# Reshaping a Nanobody Against a BrnT Family Toxin

The binder in this tutorial covered a mostly greasy patch of its target, with acidic side chains near the edges and a stretch of backbone open to hydrogen bonding. The target was a bacterial BrnT family toxin; BrnT proteins are the toxin halves of toxin–antitoxin pairs. Every structure and every outcome below was computed by comparing modelled complexes, and none was measured.

Target sequence: MVKQHWIDHAIFKWDEAKAESNRRKHGVGFEQAVSAFDDPCALVRYDAAHSQEEDRFHLLGMVGTTLVLLVVFTEQDVIRIISARKATRQEVRYYERHR

Starting nanobody sequence: EVQLVESGGGLVQAGDSLRLSCTASGRTFSPVGLAWFRQAPGKEREFVSVINTILGRTDYADSVRGRFSISADSAKNTVYLQMNSLKPEDTAVYYCAVRGTGSLSGGYRPSDYDHWGQGTQVTVSS

Structure prediction before any mutation:
């Protein structure tokens, strides 16, 4: 099952079974992960090692005022969320240093 | 490695339009952002326009806002700069630049960019 969301002109999609699994494993919902893309300071990098068939990216982005997420996604015609978790302490320091 | 080739520059009259193209080639690189900068003789390279390729967000220098439009065609690995209502003050060498890492809203400084094209000359006469 695929869910769609809109930020600016981007369409977000994900597999609902993966979203449920991600929530059980990491305590993070994919709707929450989409909100991290609203962070103008969100840091994105290309993951060349995992970009075989689709371009894969990592986003470090804040939700609300205190929560930093690491979101793994692909981008072709739409943004497809693969996983999302709370950033580690090291990742939060990196985010804060480059904002 | 990534190579950027600009094209579409030339000599035009004030009020004319011109479309610049920047084609990226290379192996396993997908940019997060692409931008146009320009440099007039004796001046520092200045920001013109940026597009975030993840969300499609765009921004422009105040001097070109409303006249210039940036767009991308990912199928051709090409970014465009449509320049309308050109003025003599727009005369410069135009450079495209790409970055593989960065914020969704940044990319206004030359130092934000990893790779640059060789530039294409735009000359606007009165």
């Amino acid at each position: 099952m695929v869910k769609q969301h809109w930020i600016d002109h981007a369409i977000f999609k994900w597999d609902e079974a993966k979203a449920e699994s991600n929530r059980r494993k990491h305590g993070v919902g994919f709707e929450q992960a989409v909100s991290a893309f609203d962070d103008p300071c969100a840091l994105v990098r290309y993951d060349a090692a995992h970009s075989q068939e689709e371009d894969r990216f990592h986003l470090l982005g804040m939700v609300g005022t205190t929560l930093v997420l690491l979101v793994v996604f692909t981008e072709q015609d739409v943004i497809r969320i693969i996983s999302a978790r709370k950033a580690t302490r090291q990742e939060v320091r990196y985010y804060e240093r480059h904002r | 490695e990534v190579q950027l080739v600009e094209s579409g520059g030339g000599l035009v009259q004030a009020g004319d339009s011109l479309r610049l193209s920047c084609t990226a080639s290379g192996r396993t690189f997908s940019p997060v952002g692409l931008a146009w900068f320009r440099q007039a003789p004796g001046k520092e390279r200045e920001f013109v326009s940026v597009i975030n390729t993840i969300l499609g967000r765009t921004d422009y220098a105040d001097s070109v806002r409303g006249r210039f439009s940036i767009s991308a065609d990912s199928a051709k690995n090409t970014v465009y700069l449509q320049m309308n209502s050109l003025k003599p003050e727009d005369t410069a060498v135009y450079y495209c630049a790409v970055r593989g890492t960065g914020s969704l809203s940044g990319g206004y400084r030359p130092s934000d960019y990893d790779h640059w094209g060789q530039g294409t000359q735009v000359t606007v006469s009165s």

Numbering ran sequentially along each chain, not by an antibody scheme. In the starting model, the binder's CDR3 lay along the target's P40–Y46 stretch. Backbone hydrogen bonds joined G100 to the target's Y46, G102 to V44, L104 to A42 and S105 to P40. The side chain of L104 sat against the target's F37, A42 and V44. From CDR2, I54 rested on the target's F57 and F73, while R57 formed a salt bridge with D8. From CDR1, V32 met the target's V44 and F57, and S30 touched Y46 and D55, with a hydrogen bond to D55.

Each design below mutated the incumbent, meaning the best design so far. A mutation was carried forward only if its design displaced the incumbent.

## T101E, S103P and S105G

This design changed three CDR3 positions of the starting nanobody: T101E, S103P and S105G. Seemingly, the triple variant's predicted affinity for the target was higher than that of the incumbent, so it became the new incumbent.

E101 stayed against the target's R45, as T101 had. P103 kept the contact with C41 and added L43. G105 lost the serine side chain's hydrogen bond to P40 but kept the backbone one. Next door, L104 gained contact with L59 and a backbone hydrogen bond with P40. Placing a negative E101 beside a positive R45 may have helped, but the three mutations were not separated.

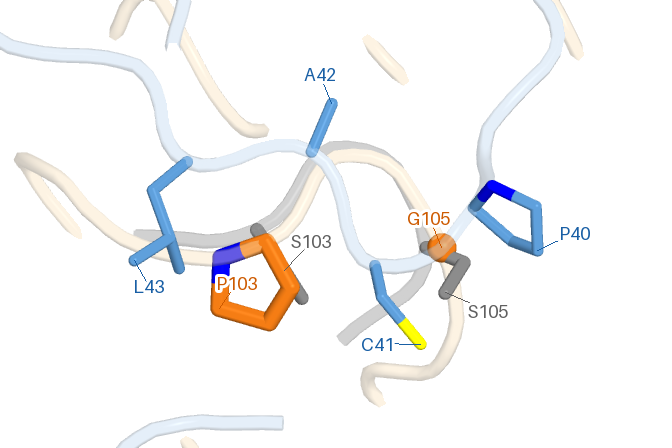
Close-up of S103P and S105G with the target's P40, C41, A42 and L43; old side chains are gray, new ones orange and target residues blue. Throughout, dashed lines are the polar contacts of just the one model drawn; some don't hold up in repeat predictions, and the text doesn't count them.

## P103I

The next design replaced the new CDR3 proline with isoleucine, P103I. Its predicted effect on target engagement was a large reduction relative to the incumbent, which stayed in place.

P103 had rested against the target's C41 and L43. With I103 the model gave no trustworthy placement, so the new contacts could not be read. Isoleucine is also greasy, so the loss probably had less to do with polarity than with proline's distinctive rigidity.

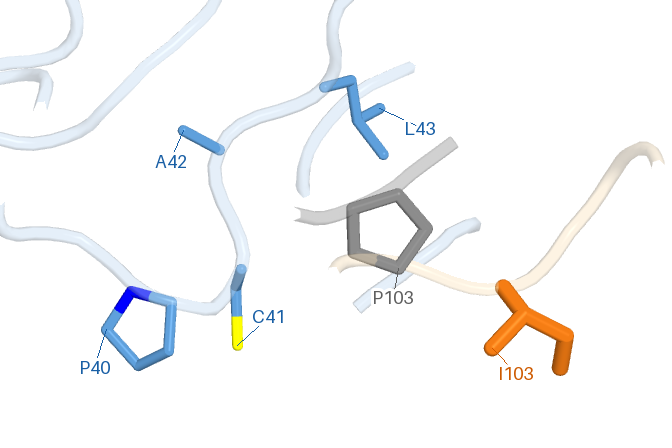
Close-up of P103I, with the variant laid onto the earlier design's pose, near the target's P40, C41, A42 and L43.

## P103V

At the same CDR3 position, this design tried a smaller branched side chain, P103V. Against the incumbent, the mutation was predicted to leave the binder much poorer, and P103 was kept.

The contacts at stake were again those with the target's C41 and L43, and again the variant's pose was too uncertain to interpret. Valine is closer to proline in size than isoleucine is, so excess bulk alone seems an unlikely explanation. A need for proline's stiffness would fit both results, though the model did not show this directly.

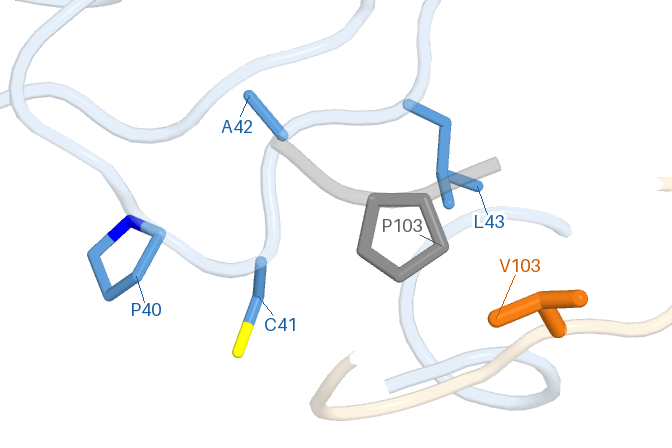
Close-up of P103V, with the variant laid onto the earlier design's pose, near the target's P40, C41, A42 and L43.

## G105L

This design put a large greasy side chain near the end of the CDR3 contact stretch, G105L. Seemingly, the variant's predicted affinity was about the same as the incumbent's, and G105 was retained.

G105 had made a backbone hydrogen bond with the target's P40. L105 lost it and only grazed D39 and P40. L104 also lost its backbone bond with P40, I54 left F37, and P103 left C41. In return, the binder's F29 settled on Y46. These gains and losses may roughly have cancelled.

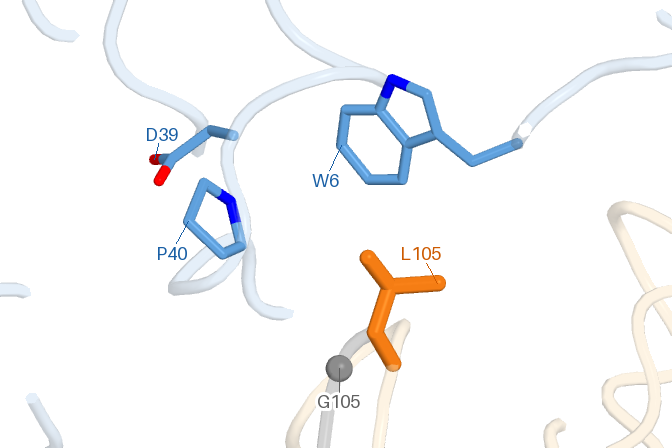
Close-up of G105L with the target's W6, D39 and P40.

## I54V, R57Q and G102P

This design combined two CDR2 mutations, I54V and R57Q, with G102P in CDR3. Their predicted combined effect on target engagement was a large reduction relative to the incumbent, which was kept.

In the incumbent, I54 lay against the target's F37 and F73, R57 formed a salt bridge with D8, and G102 shared a backbone hydrogen bond with V44. None of the replacements was placed confidently. Neutral glutamine cannot replace arginine's charge beside D8, which may have contributed, but the damage could not be assigned to any one mutation.

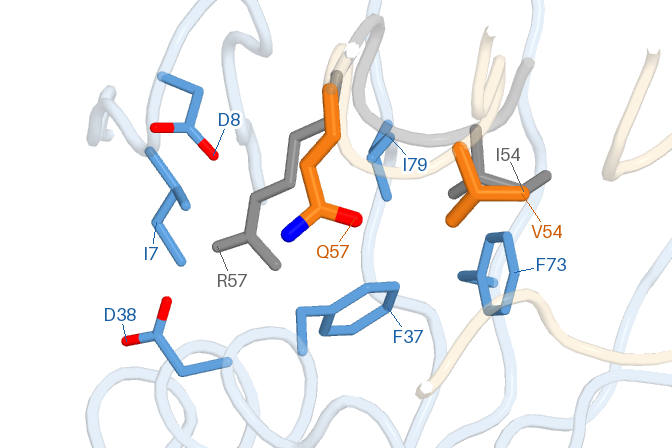
Close-up of I54V and R57Q, with the variant laid onto the earlier design's pose, near the target's I7, D8, F37, D38, F73 and I79.

## L104F

Here a single CDR3 leucine became phenylalanine, L104F. Against the incumbent, this mutation was predicted to leave the binder far poorer, so L104 stayed.

L104 was the most connected binder residue. Its side chain touched the target's F37, P40, A42, V44 and L59, and its backbone bonded with P40 and A42. The model could not place F104 reliably. Both residues are greasy, so the larger aromatic ring may simply have been too big for the space leucine filled.

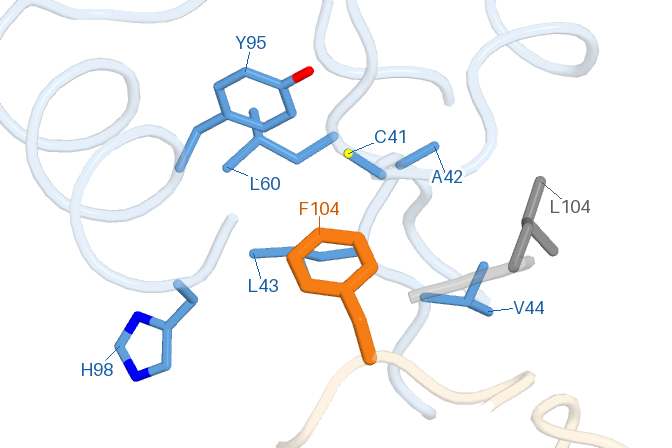
Close-up of L104F, with the variant laid onto the earlier design's pose, near the target's C41, A42, L43, V44, L60, Y95 and H98.

## I54N, G56S and R57S

This design changed three CDR2 positions at once: I54N, G56S and R57S. Seemingly, the triple variant's predicted affinity was far lower than the incumbent's, and none of the mutations was adopted.

I54 had been in contact with the target's F37 and F73, and R57 had paired with D8, while G56 had no steady contact to lose. The modelled pose of the variant was not dependable. Polar asparagine suits the two phenylalanines poorly, and serine carries no charge for D8. Either change could have mattered, and the design did not tell them apart.

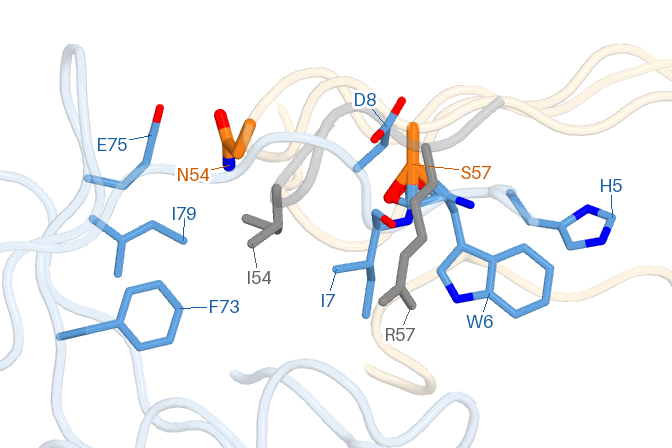
Close-up of I54N and R57S with the target's H5, W6, I7, D8, F73, E75 and I79.

## V32Y and L104F

This design paired a CDR1 mutation, V32Y, with L104F in CDR3. The predicted effect on target engagement was a large reduction relative to the incumbent, which remained unchanged.

V32 had touched the target's V44, close to where L104 also made contact. Neither new side chain had a confident position. L104F alone had already been predicted to be very damaging, so this result said little about Y32, except that it brought no evident rescue.

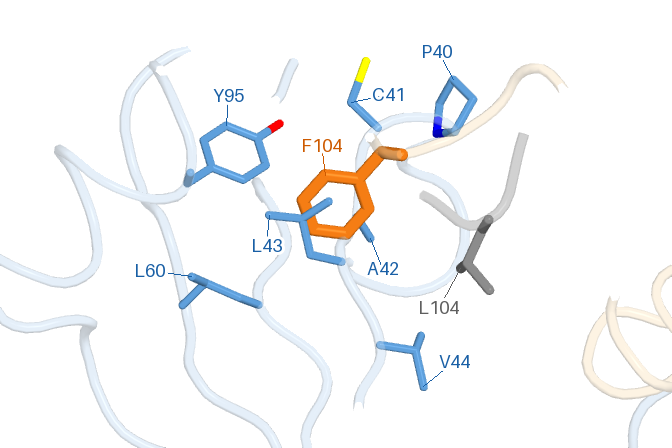
Close-up of L104F, with the variant laid onto the earlier design's pose, near the target's P40, C41, A42, L43, V44, L60 and Y95.

## T53K

This design introduced a positive charge in CDR2, T53K. Against the incumbent, the mutation was predicted to leave the binder essentially unchanged, and T53 was kept.

T53 had made only a glancing contact with the target's E75, and K53 did no more. Opposite charges attract, but the model showed no salt bridge here, which may be why the added lysine brought no predicted benefit.

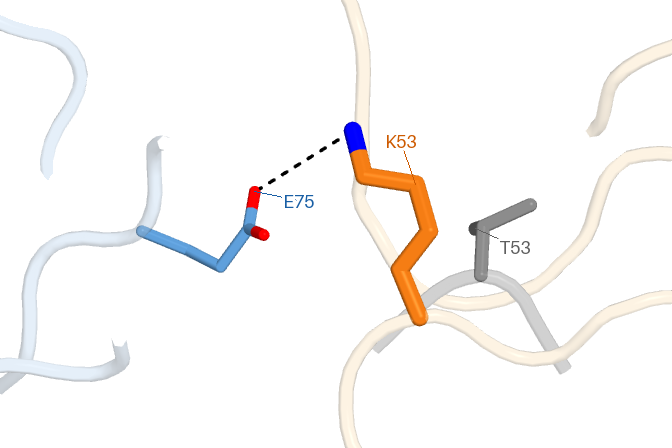
Close-up of T53K with the target's E75.

## P103R and L104F

This design altered two neighbouring CDR3 residues, P103R and L104F. Seemingly, the double variant's predicted affinity was far lower than the incumbent's, so both original residues stayed.

P103 had contacted the target's C41 and L43, and L104 had filled the greasy site around F37, A42, V44 and L59. The replacements had no reliable pose. L104F was enough on its own to produce a large predicted loss, so any separate effect of the charged R103 stayed hidden.

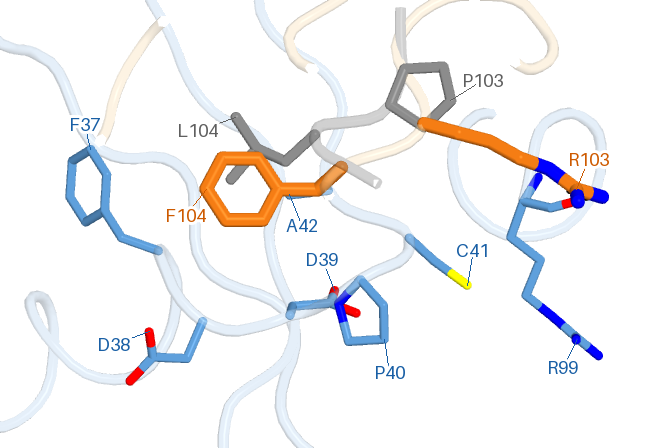
Close-up of P103R and L104F with the target's F37, D38, D39, P40, C41, A42 and R99.

## G33A and L34M

This design made two conservative changes at the end of CDR1, G33A and L34M. Their predicted combined effect on target engagement was an improvement over the incumbent, and both were carried forward.

Neither position had a steady contact with the target before or after the change. The clearest difference elsewhere was a loss, as P103 no longer touched the target's C41. The contacts therefore did not explain the gain. An indirect effect within the binder is possible, but the model gave no direct evidence for one, nor did it show which mutation mattered.

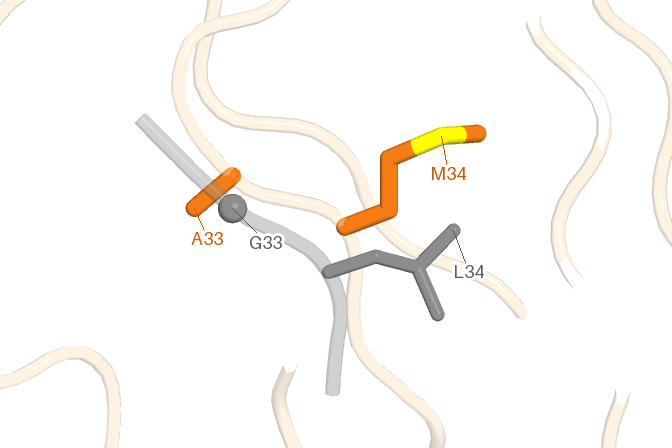
Close-up of G33A and L34M, where no target residue is close enough to be drawn.

## V32L, R57E and L104H

This design changed one residue in each binding loop: V32L, R57E and L104H. Against the incumbent, the trio was predicted to leave the binder far poorer, and it was not adopted.

V32 had touched the target's V44, R57 had bridged to D8, and L104 had sat among F37, A42, V44 and L59. The variant's placement was too uncertain to show what replaced these contacts. E57 would put a negative charge near the negative D8, a likely source of repulsion, although the other two mutations may also have contributed.

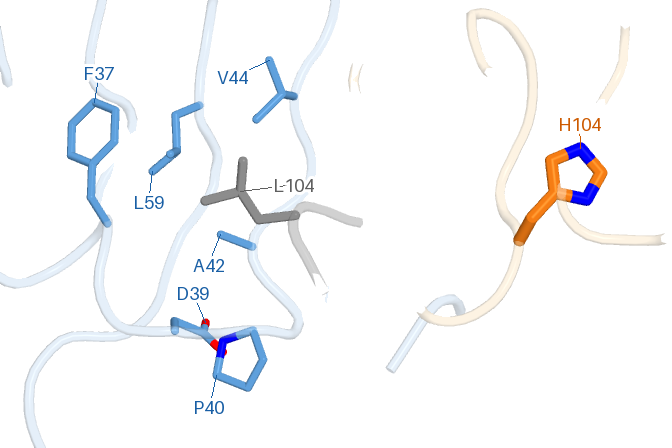
Close-up of L104H, with the variant laid onto the earlier design's pose, near the target's F37, D39, P40, A42, V44 and L59.

## E101T, G102N and G106L

This CDR3 design restored the starting threonine with E101T and added G102N and G106L. Seemingly, the variant's predicted affinity was far lower than the incumbent's, which kept all three of its residues.

E101 had lain against the target's R45, and G102 had held a backbone hydrogen bond with V44; G106 had no steady target contact. No confident arrangement emerged for the replacements. The added bulk at two glycines may have disturbed the loop, but the mutations were not tested apart.

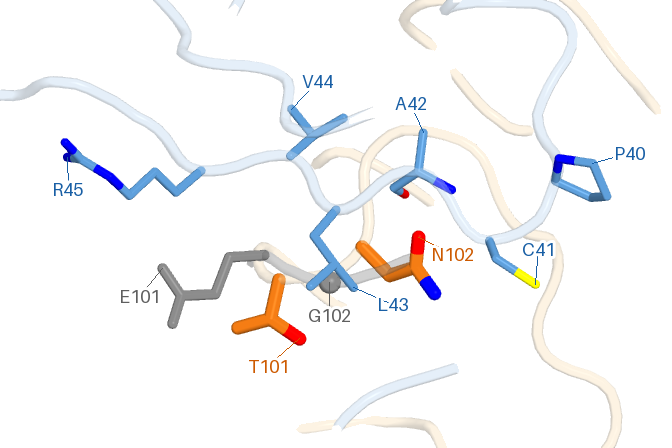
Close-up of E101T and G102N, with the variant laid onto the earlier design's pose, near the target's P40, C41, A42, L43, V44 and R45.

## I54V and G102D

This design joined a small CDR2 trim, I54V, to a new acidic side chain in CDR3, G102D. The predicted effect on target engagement was a large reduction relative to the incumbent, so neither mutation was kept.

I54 had been resting on the target's F57 and F73, and G102 had shared its backbone hydrogen bond with V44. The model was unsure of the new pose. Valine is only slightly smaller than isoleucine, so the bulkier, charged D102 may have been the greater burden, but this pair could not prove it.

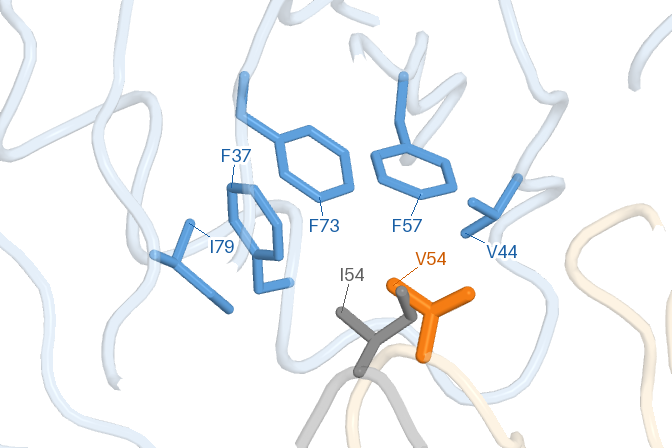
Close-up of I54V with the target's F37, V44, F57, F73 and I79.

## G100T

This design gave an early CDR3 glycine a small polar side chain, G100T. Against the incumbent, the mutation was predicted to leave a better binder, and T100 was carried forward.

G100 had lost its original bond with the target's Y46 by this stage, and T100 only brushed that residue. The clearer changes lay elsewhere: S30 gained packing against D55, and the framework residue K76 formed a salt bridge with E75. That new charge pair may have helped, although its link to T100 was unclear.

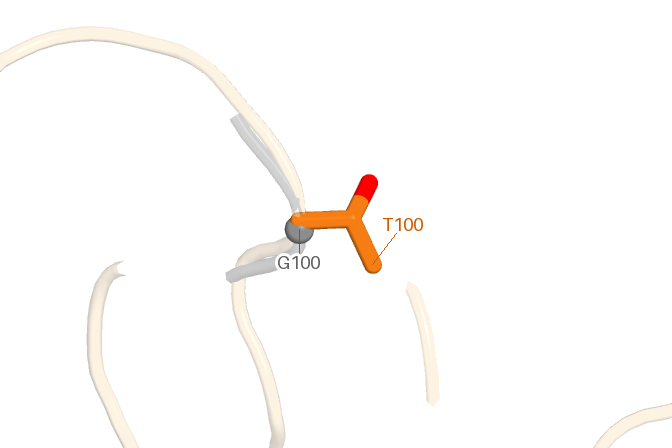
Close-up of G100T, where no target residue is close enough to be drawn.

## S30Y, R57K and L104E

This design combined S30Y in CDR1, R57K in CDR2 and L104E in CDR3. Seemingly, the triple variant's predicted affinity was far lower than the incumbent's, which was retained.

S30 had touched the target's Y46, D55 and F57 and hydrogen-bonded to D55. R57 had bridged to both D8 and D38, and L104 had occupied its greasy site. The new pose could not be trusted. Lysine at least preserved the positive charge, whereas E104 would bring a negative charge among greasy side chains, a plausible but unisolated cause.

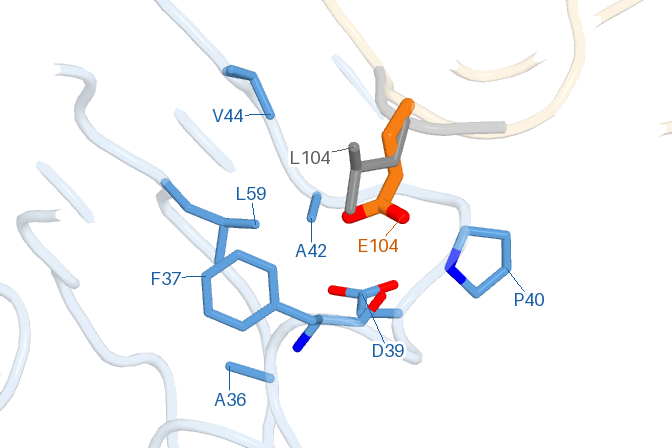
Close-up of L104E with the target's A36, F37, D39, P40, A42, V44 and L59.

## S30M

This design tested CDR1 position 30 alone, with S30M. Its predicted effect on target engagement was a reduction relative to the incumbent, plain but not among the largest, and S30 was kept.

M30 still lay against the target's Y46, D55 and F57, but the hydrogen bond to D55 was gone. Methionine's greasy side chain could not replace serine's polar one in that role, which probably accounts for at least part of the loss.

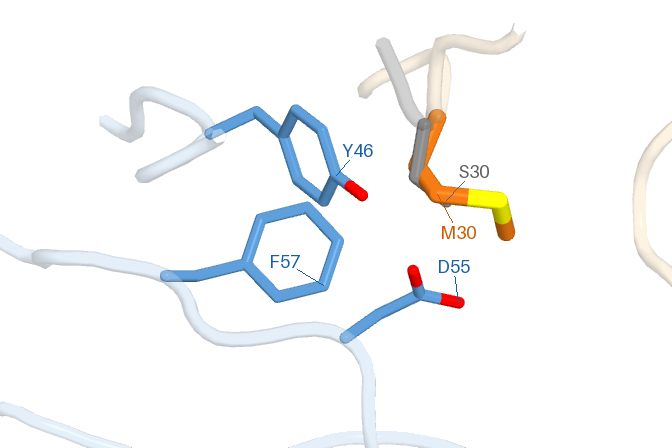
Close-up of S30M with the target's Y46, D55 and F57.

## The best design

The overall best design was the incumbent that carried T101E, S103P, S105G, G33A, L34M and G100T. It was predicted to be far better than the starting nanobody, though its modelled interface was only moderately confident.

Best design sequence: EVQLVESGGGLVQAGDSLRLSCTASGRTFSPVAMAWFRQAPGKEREFVSVINTILGRTDYADSVRGRFSISADSAKNTVYLQMNSLKPEDTAVYYCAVRTEGPLGGGYRPSDYDHWGQGTQVTVSS

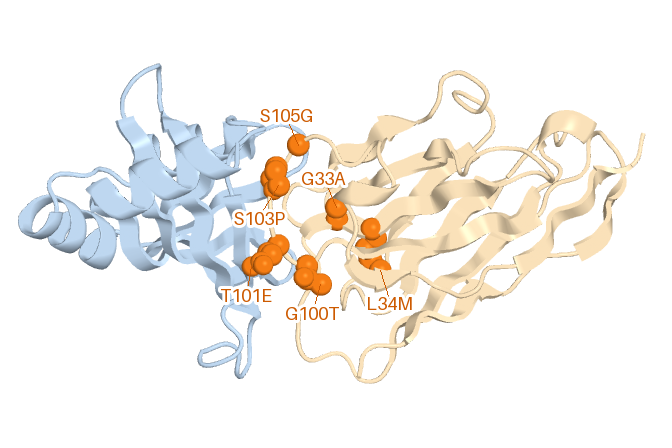
The whole complex of the best design, with the target in pale blue, the binder in pale orange and the side chains that differ from the start as orange spheres.

## What this target wanted from a binder

The predictions favored a leucine-sized, greasy side chain at binder position 104, set among the target's F37, A42, V44 and L59. Phenylalanine alone was predicted to be very harmful there, and designs containing histidine or glutamate also fared badly. At 103, beside the target's L43, they favored proline over isoleucine or valine, each tested alone.

Position 30 favored a small polar residue that could hydrogen-bond to the target's D55. Position 57 appeared to need arginine facing D8 and D38, and position 54 a greasy isoleucine against F57 and F73. Those two lessons carry more doubt, because every replacement there came with other mutations. The same caution applies to G102, whose backbone met V44, and to E101 beside R45.

Some positions were more forgiving. Leucine at 105 and lysine at 53 changed little, while A33, M34 and T100 accompanied predicted gains that direct contacts did not fully explain. Overall, the predictions favored keeping the greasy center tightly matched, placing positive charge near the target's acidic residues, and avoiding bulk or charge where L104 sat.